How does a binder grip a helical surface where greasy side chains lie among charged ones? It has to cover the nonpolar groups while giving buried polar groups partners to replace water. The target here is an Acb2/Tad1 hairpin domain-containing protein from Enterobacterales, and the binder is a nanobody of 118 residues. Every structure and binding verdict below is computed rather than measured.

Target sequence: MSEAKPQDGSTVTGYRTLSHGEVGKMNQFKEISRQFIRLLREHADATHTETMSPDERFEAMEWIRQADMLMKQACMAACRSVTKPDIDC

Starting binder: EVQLVESGGGLVQPGGSLTLSCAASGFTVSDYTMAWYRQAPGKKRELVAAIYFTGGTDYMDSVKGRFTISRDNAKNSVYLQMNSLRAEDTAVYYCARGGLPGAKGPSWGQGTLVTVSS

The predicted pose of the binder on its target:
């Protein structure tokens, strides 16, 4: 039950509260990030079962570390674009 | 600033043991791959052991079963337990933090000398 519903059209104010649709979008970003990280960690585990030299594995693991860091940053930025936290930030 | 400070080197007889320590500051060791390298006179610096950001470890073949890399996140430190030392393990040992691929390469400490001699 991780999917969010779109906001219905019942809100009549000139201000937006964070709608079901907006919550759903953030949860979608988070789920994609989790799936990417999961796949990345599975890939990292696979490098330990391959016939690689320690130097080669070190290099591969450094690319994996960079990908892990960048995905987390991308997810954070995408979620901030929905919450628009400039009032309380 | 990033700082890596090695300690624990010294003179030891063959078959002996030493523990090398690397105190890190300016970054969190668990966010990075940490490694020990060594360089004997007239030889290229070589990777000895790594502990990856995931917690996995790796060792060069000649030290497997004798050396253990570990980290203590509370002390922001990395260790190399060296057992069953041999004359061929004589080298300056360097603690290293992995760099981003395509960057300048690892950040290095100043090194600590290990001499294995009878």
């Amino acid at each position: 039950m991780s999917e969010a519903k779109p906001q219905d059209g019942s809100t009549v104010t000139g201000y937006r509260t964070l709608s079901h649709g907006e919550v759903g979008k953030m949860n979608q970003f988070k789920e994609i990030s989790r799936q990417f990280i999961r796949l990345l960690r599975e890939h990292a585990d696979a490098t330990h079962t391959e016939t690689m030299s320690p130097d080669e594995r070190f290099e591969a693991m450094e690319w994996i570390r960079q990908a892990d860091m960048l995905m987390k940053q991308a997810c954070m930025a995408a979620c901030r674009s929905v919450t628009k936290p400039d009032i309380d930030c | 600033e990033v700082q890596l400070v090695e300690s624990g080197g010294g003179l030891v007889q063959p078959g002996g043991s030493l523990t090398l320590s690397c105190a890190a500051s300016g970054f969190t060791v668990s966010d990075y791959t940490m490694a020990w390298y060594r360089q004997a006179p007239g030889k290229k610096r070589e990777l000895v052991a790594a502990i990856y950001f995931t917690g996995g470890t790796d060792y060069m073949d000649s030290v497997k079963g004798r050396f253990t890399i570990s980290r203590d996140n509370a002390k922001n430190s990395v260790y190399l337990q060296m057992n069953s030392l041999r004359a061929e393990d004589t080298a300056v040992y360097y603690c290293a933090r992995g760099g981003l691929p395509g960057a300048k390469g690892p950040s290095w400490g100043q090194g600590t000398l290990v001499t294995v001699s009878s």

Numbering runs sequentially along each chain, without an antibody scheme. All mutations are in the binder, whose binding loops are CDR1, CDR2 and CDR3. Each mutant is built from and compared with the running best, initially the starting binder.

## Y52I with F53I

Problem: In CDR2, Y52 lies against target F58 and M61 and hydrogen-bonds to the former's backbone, while F53 covers target M61, I64, R65 and D68. Is the Y52I/F53I mutant worth pursuing for binding?

Solution: No, it is predicted to bind far worse. No reliable bound arrangement emerges. Branched isoleucines probably cannot replace two broad rings, though this mutant cannot apportion the loss.

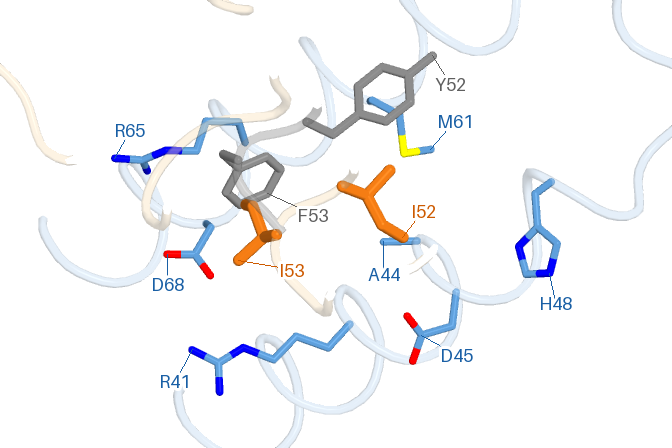
Y52I and F53I, with old side chains gray, new ones orange, and target residues including H48, M61 and R65 blue. Throughout, dashed lines are the polar contacts of just the one model drawn; a bond that most other predictions lack is treated as absent in the text.

## F53L

Problem: Binder F53 spans target M61, I64, R65 and D68. Does the single mutant F53L outperform the running best at binding?

Solution: No, it is predicted to underperform badly, and its placement on the target is uncertain. Leucine is also hydrophobic, so the ring's size and flatness are likely what this patch needs.

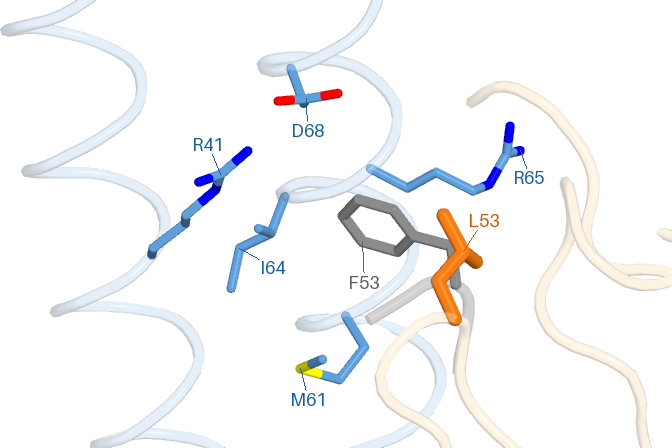
F53L beside target M61, I64, R65 and D68.

## A103G with P106L

Problem: Neither A103 nor P106 in CDR3 touches the target steadily. Do A103G and P106L bring about stronger binding?

Solution: Yes, stronger binding is predicted, and both are carried forward. G103 grazes target E59, and L106 has no steady partner. Elsewhere, binder Y52 gains packing against target R57, and binder T54 against target M61. Altered loop flexibility may let the binder settle better, but neither mutation can be credited alone.

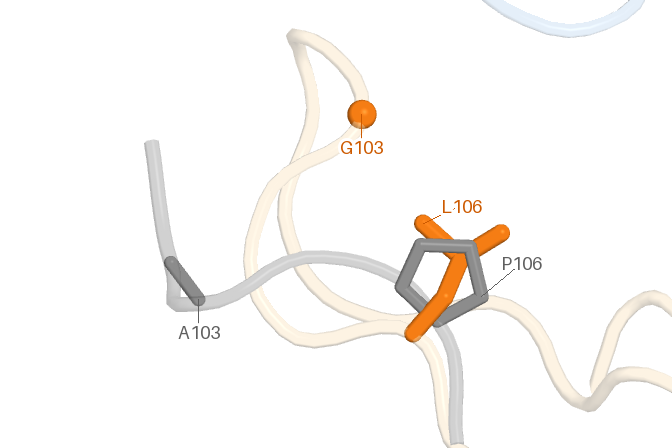
A103G and P106L, with the old binder overlaid on the new pose and no target residue near enough to draw.

## T54N

Problem: T54 in CDR2 rests against target M61. Is T54N something I'd regret ordering, binding-wise?

Solution: Probably; predicted binding gets worse. The asparagine only brushes target A44, D45, H48 and M61, and binder F53 loses its packing against target D68. A polar amide probably suits the methionine less well than threonine's methyl group does.

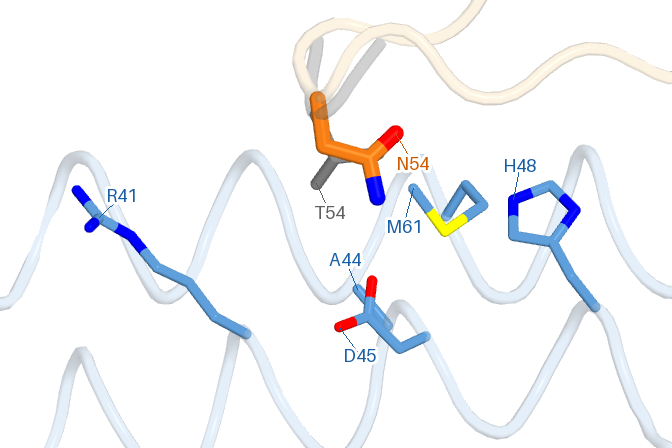
T54N near target A44, D45, H48 and M61.

## T57S with Y59M

Problem: In CDR2, T57 skims target H48 and Y59 skims target P54. Do T57S and Y59M make this a better binder?

Solution: No, a worse one in the prediction. Both light contacts persist, but binder L47 loses packing against target P54 and D55, and binder D58 against target P54. One or both original residues may support this edge of the interface indirectly.

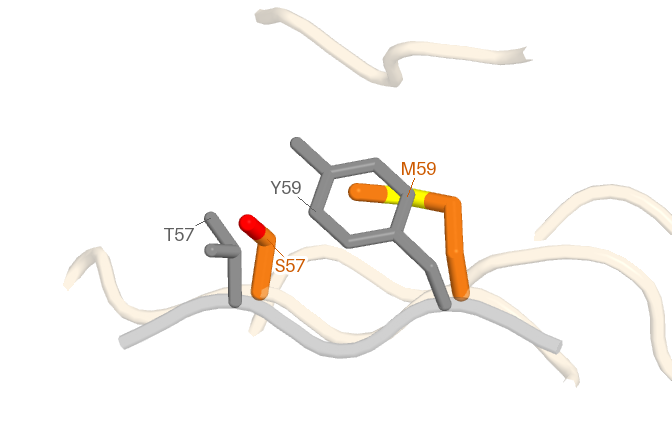
T57S and Y59M, with no target residue close enough to show.

## L100G

Problem: L100 in CDR3 meets target Q66 in the starting binder but has no steady contact in the running best. Is the L100G mutant worth pursuing?

Solution: Yes, it is predicted to bind better and becomes the running best. The G100 backbone hydrogen-bonds to target E62, while binder G99 gives up backbone bonds to target E62 and R65. Glycine likely lets the loop turn more comfortably toward the glutamate, while shedding an idle hydrophobic side chain.

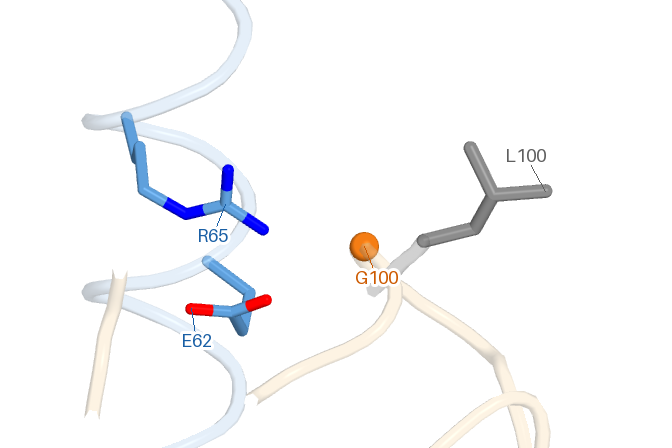
L100G beside target E62 and R65.

## P101A

Problem: P101 in CDR3 nestles against target E62, W63 and Q66. Does the P101A mutant outperform the running best?

Solution: No, it underperforms in predicted binding. Alanine retains only target W63. Binder G100 and G102 lose their backbone bonds to target E62 and E59 respectively, although binder G99 and L106 gain contacts. Proline's ring probably supplies both packing surface and a useful loop shape.

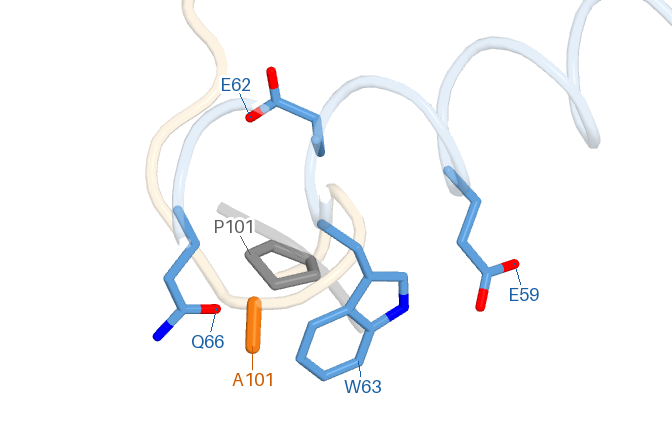
P101A with target E59, E62, W63 and Q66.

## Y52P

Problem: Binder Y52 now contacts target H48, R57, F58 and M61, and hydrogen-bonds to the target F58 backbone. Does Y52P bring about stronger binding?

Solution: No, predicted binding weakens sharply. Proline reaches only target M61, and new packing of binder A35 and L106 against target F58 does not compensate. Losing the aromatic ring likely leaves a gap, and proline may also distort CDR2.

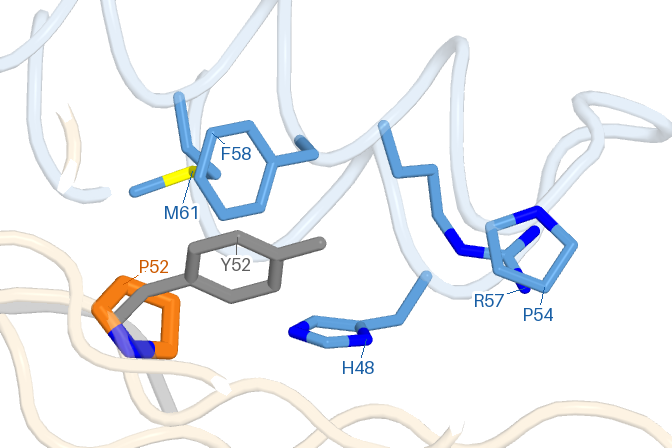
Y52P among target H48, R57, F58 and M61.

## G56N

Problem: G56 in CDR2 makes glancing contact with target H48. Would I regret ordering G56N?

Solution: Not really; predicted binding is about the same, and the running best keeps glycine. Asparagine sits more fully against target H48, but the contact may be too peripheral to matter.

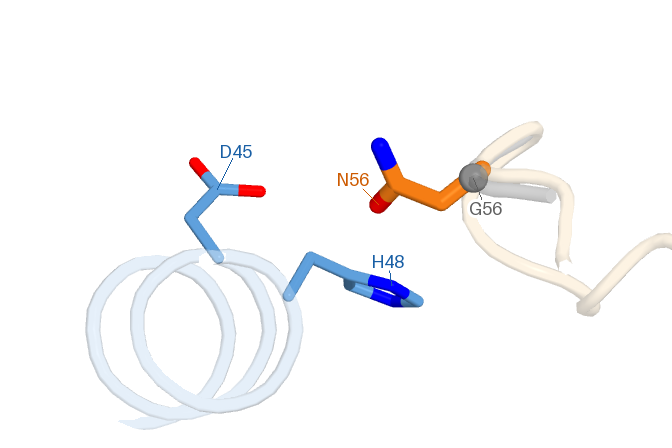
G56N near target D45 and H48.

## P101Q

Problem: Binder P101 rests on target E62, W63 and Q66. Does P101Q make this a better binder?

Solution: No, it is predicted to be little different, so proline stays. Its packing gives way to a bond from the Q101 backbone to target Q66. Binder G102 loses its bond to target E59, but the backbones of binder G98 and G99 gain bonds to target R65 and E62 respectively. Gains and losses apparently balance.

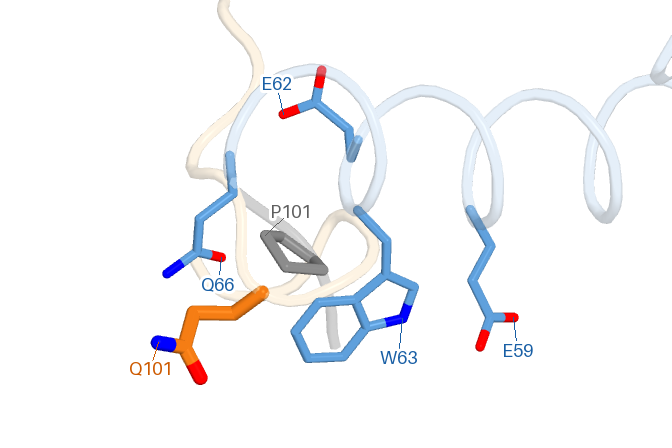
P101Q with target E59, E62, W63 and Q66.

## P101K with L106F

Problem: In CDR3, P101 contacts target E62, W63 and Q66, while L106 just reaches target F58. Is the P101K/L106F mutant worth pursuing?

Solution: No, it is predicted to bind worse. Lysine keeps target W63 and Q66, and the new phenylalanine settles against target F58. However, binder Y52 loses packing against target R57, and binder G102 its bond to target E59. The bulkier pair may shift the binder's fit, but their effects cannot be separated.

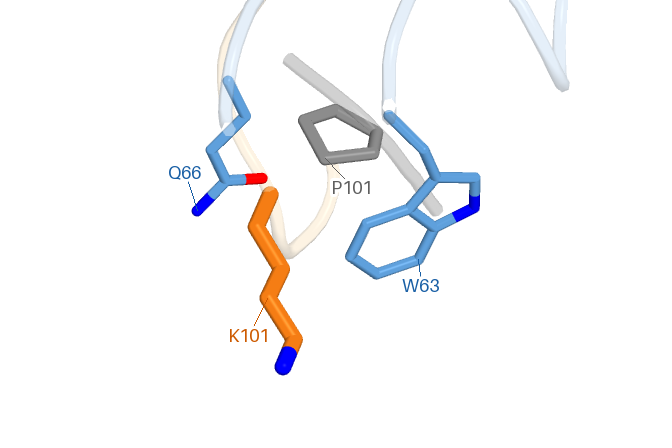
P101K near target W63 and Q66, with the old binder overlaid on the new pose.

## Y32Q with T33R

Problem: In CDR1, Y32 lies against target R65, while T33 touches target F58 and hydrogen-bonds to target E62. Does the Y32Q/T33R mutant outperform the running best?

Solution: No, its predicted binding falls far short. R33 forms a salt bridge with target E62 and bonds to the target F58 backbone, but Q32 scarcely reaches target R65, and binder L47 loses packing against target P54. The missing ring, crowding by arginine, or both may outweigh the attractive charge pair.

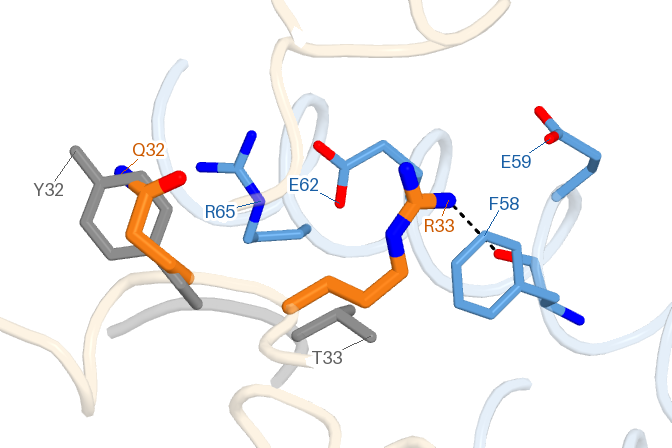
Y32Q and T33R with target F58, E59, E62 and R65.

## F53L with G99A

Problem: Binder F53 covers target M61, I64, R65 and D68, while G99 in CDR3 brushes target E62 and R65. Do F53L and G99A bring about stronger binding?

Solution: No, predicted binding weakens greatly, leaving no dependable bound structure. F53L alone does similar damage in the starting binder, so it could explain the loss. The effect of G99A remains unknown.

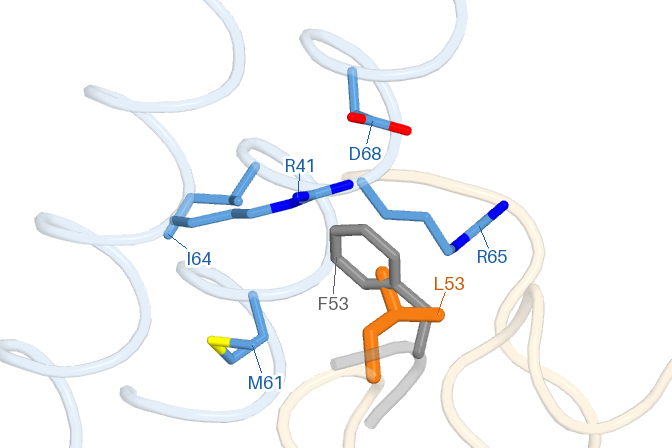
F53L with target R41, M61, I64, R65 and D68.

## P101Y

Problem: Binder P101 fits against target E62, W63 and Q66. Is P101Y a mutation I'd regret ordering?

Solution: Probably; modelled binding gets worse. Tyrosine merely grazes target Q66, and binder Y52, G100 and G102 lose their hydrogen bonds to the target, despite gains at binder G99 and L106. The large ring probably cannot occupy proline's place and displaces the loop.

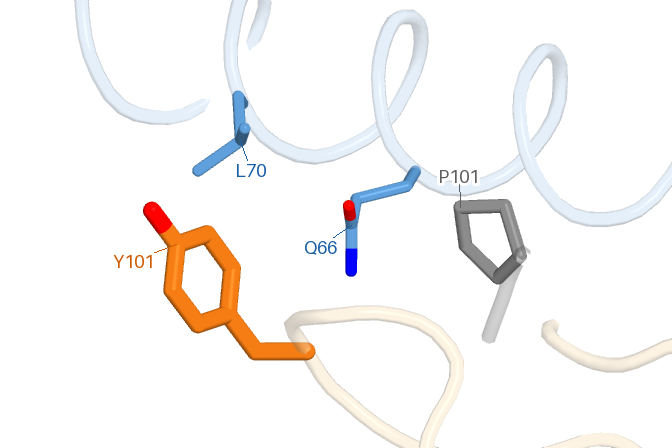
P101Y near target Q66 and L70, with the old binder overlaid on the new pose.

## Y52L with Y59D

Problem: Binder Y52 engages target H48, R57, F58 and M61, whereas binder Y59 hardly meets target P54. Do Y52L and Y59D make this a better binder?

Solution: No, a far worse one by prediction. Leucine retains only target M61, against which binder F53 and T54 no longer pack. The backbone of binder D59 gains a bond to target R57. Either mutation may contribute, but the result fits the other Y52 replacements in suggesting a need for the ring.

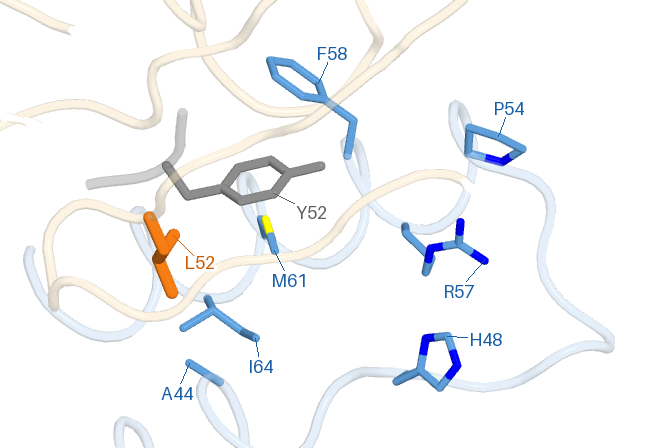
Y52L among target H48, R57, F58 and M61.

## D31S

Problem: D31 in CDR1 lightly touches target R65. Is the D31S mutant worth pursuing?

Solution: Not for binding, which is predicted to be essentially unchanged, so aspartate stays. Serine makes the same light contact, suggesting that the charge adds little. Binder Y52 loses its packing against target H48 and its bond to the target F58 backbone, so these may be dispensable too.

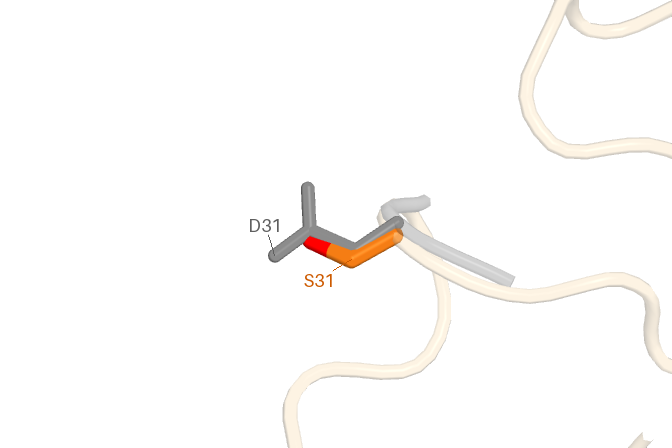
D31S, with no target residue near enough to draw.

## P101H

Problem: Binder P101 sits against target E62, W63 and Q66. Does the P101H mutant outperform the running best?

Solution: No, they are predicted to perform alike, and proline is retained. Histidine lies against target W63 and Q66 and bonds through its backbone to the latter. As with glutamine, binder G98 and G99 gain backbone bonds while G102 loses its own, which suggests a comparably good loop arrangement.

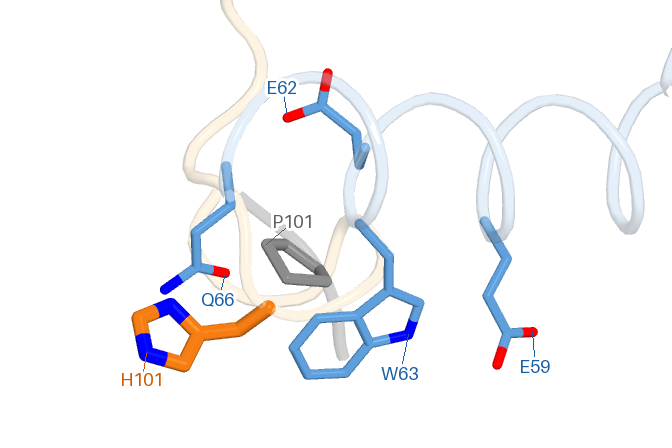
P101H with target E59, E62, W63 and Q66.

## T33N

Problem: T33 in CDR1 touches target F58 and hydrogen-bonds to target E62. Does T33N bring about stronger binding?

Solution: Yes, stronger binding is predicted, and the mutation is kept. Asparagine preserves both interactions, and also packs against target M61 and bonds to its backbone. Binder D31, A35 and G99 gain contacts, while binder Y52, T54 and D58 lose some packing. The compact amide likely helps by reaching two polar partners without arginine's bulk.

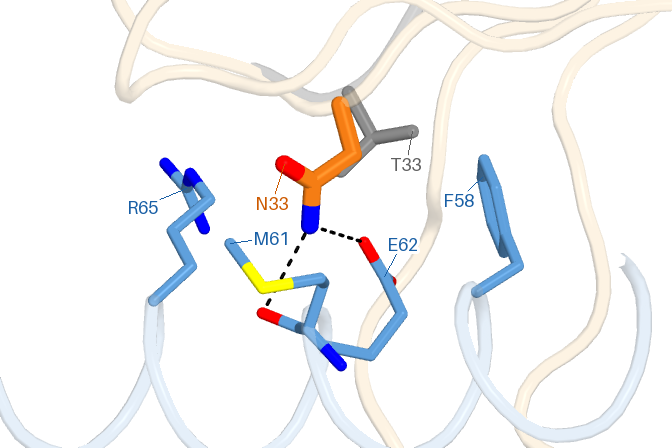
T33N with target F58, M61, E62 and R65.

## What this target wants

The best design overall carries T33N, L100G, A103G and P106L. It has a confidently modelled interface and is predicted to bind far better than the start.

Final binder: EVQLVESGGGLVQPGGSLTLSCAASGFTVSDYNMAWYRQAPGKKRELVAAIYFTGGTDYMDSVKGRFTISRDNAKNSVYLQMNSLRAEDTAVYYCARGGGPGGKGLSWGQGTLVTVSS

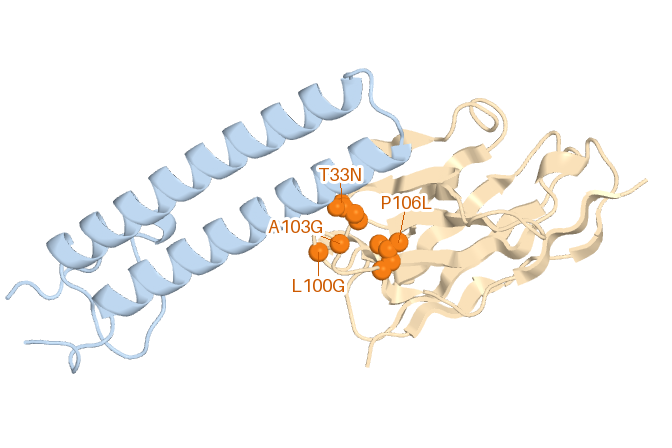
The final complex, with the target pale blue, the binder pale orange and side chains that differ from the start as orange spheres.

The predictions favor aromatic rings in CDR2: Y52 against target R57, F58 and M61, and F53 across target M61, I64, R65 and D68. They also favor a compact hydrogen-bonding asparagine at binder position 33, linking target M61 and E62. Around this core, binder A35, L47, A50 and L106 enclose target F58, binder Y32 leans on target R65, and binder D58 forms a salt bridge with target R57.

In CDR3, the predictions favor a glycine-rich loop, notably G100, that offers its backbone to target E59 and E62. Binder position 101 accepts proline, glutamine or histidine, but fares worse with alanine or tyrosine. The predictions argue against aliphatic replacements for the CDR2 rings, against asparagine at binder position 54, and against assuming that a new contact or salt bridge helps when existing packing is lost alongside it.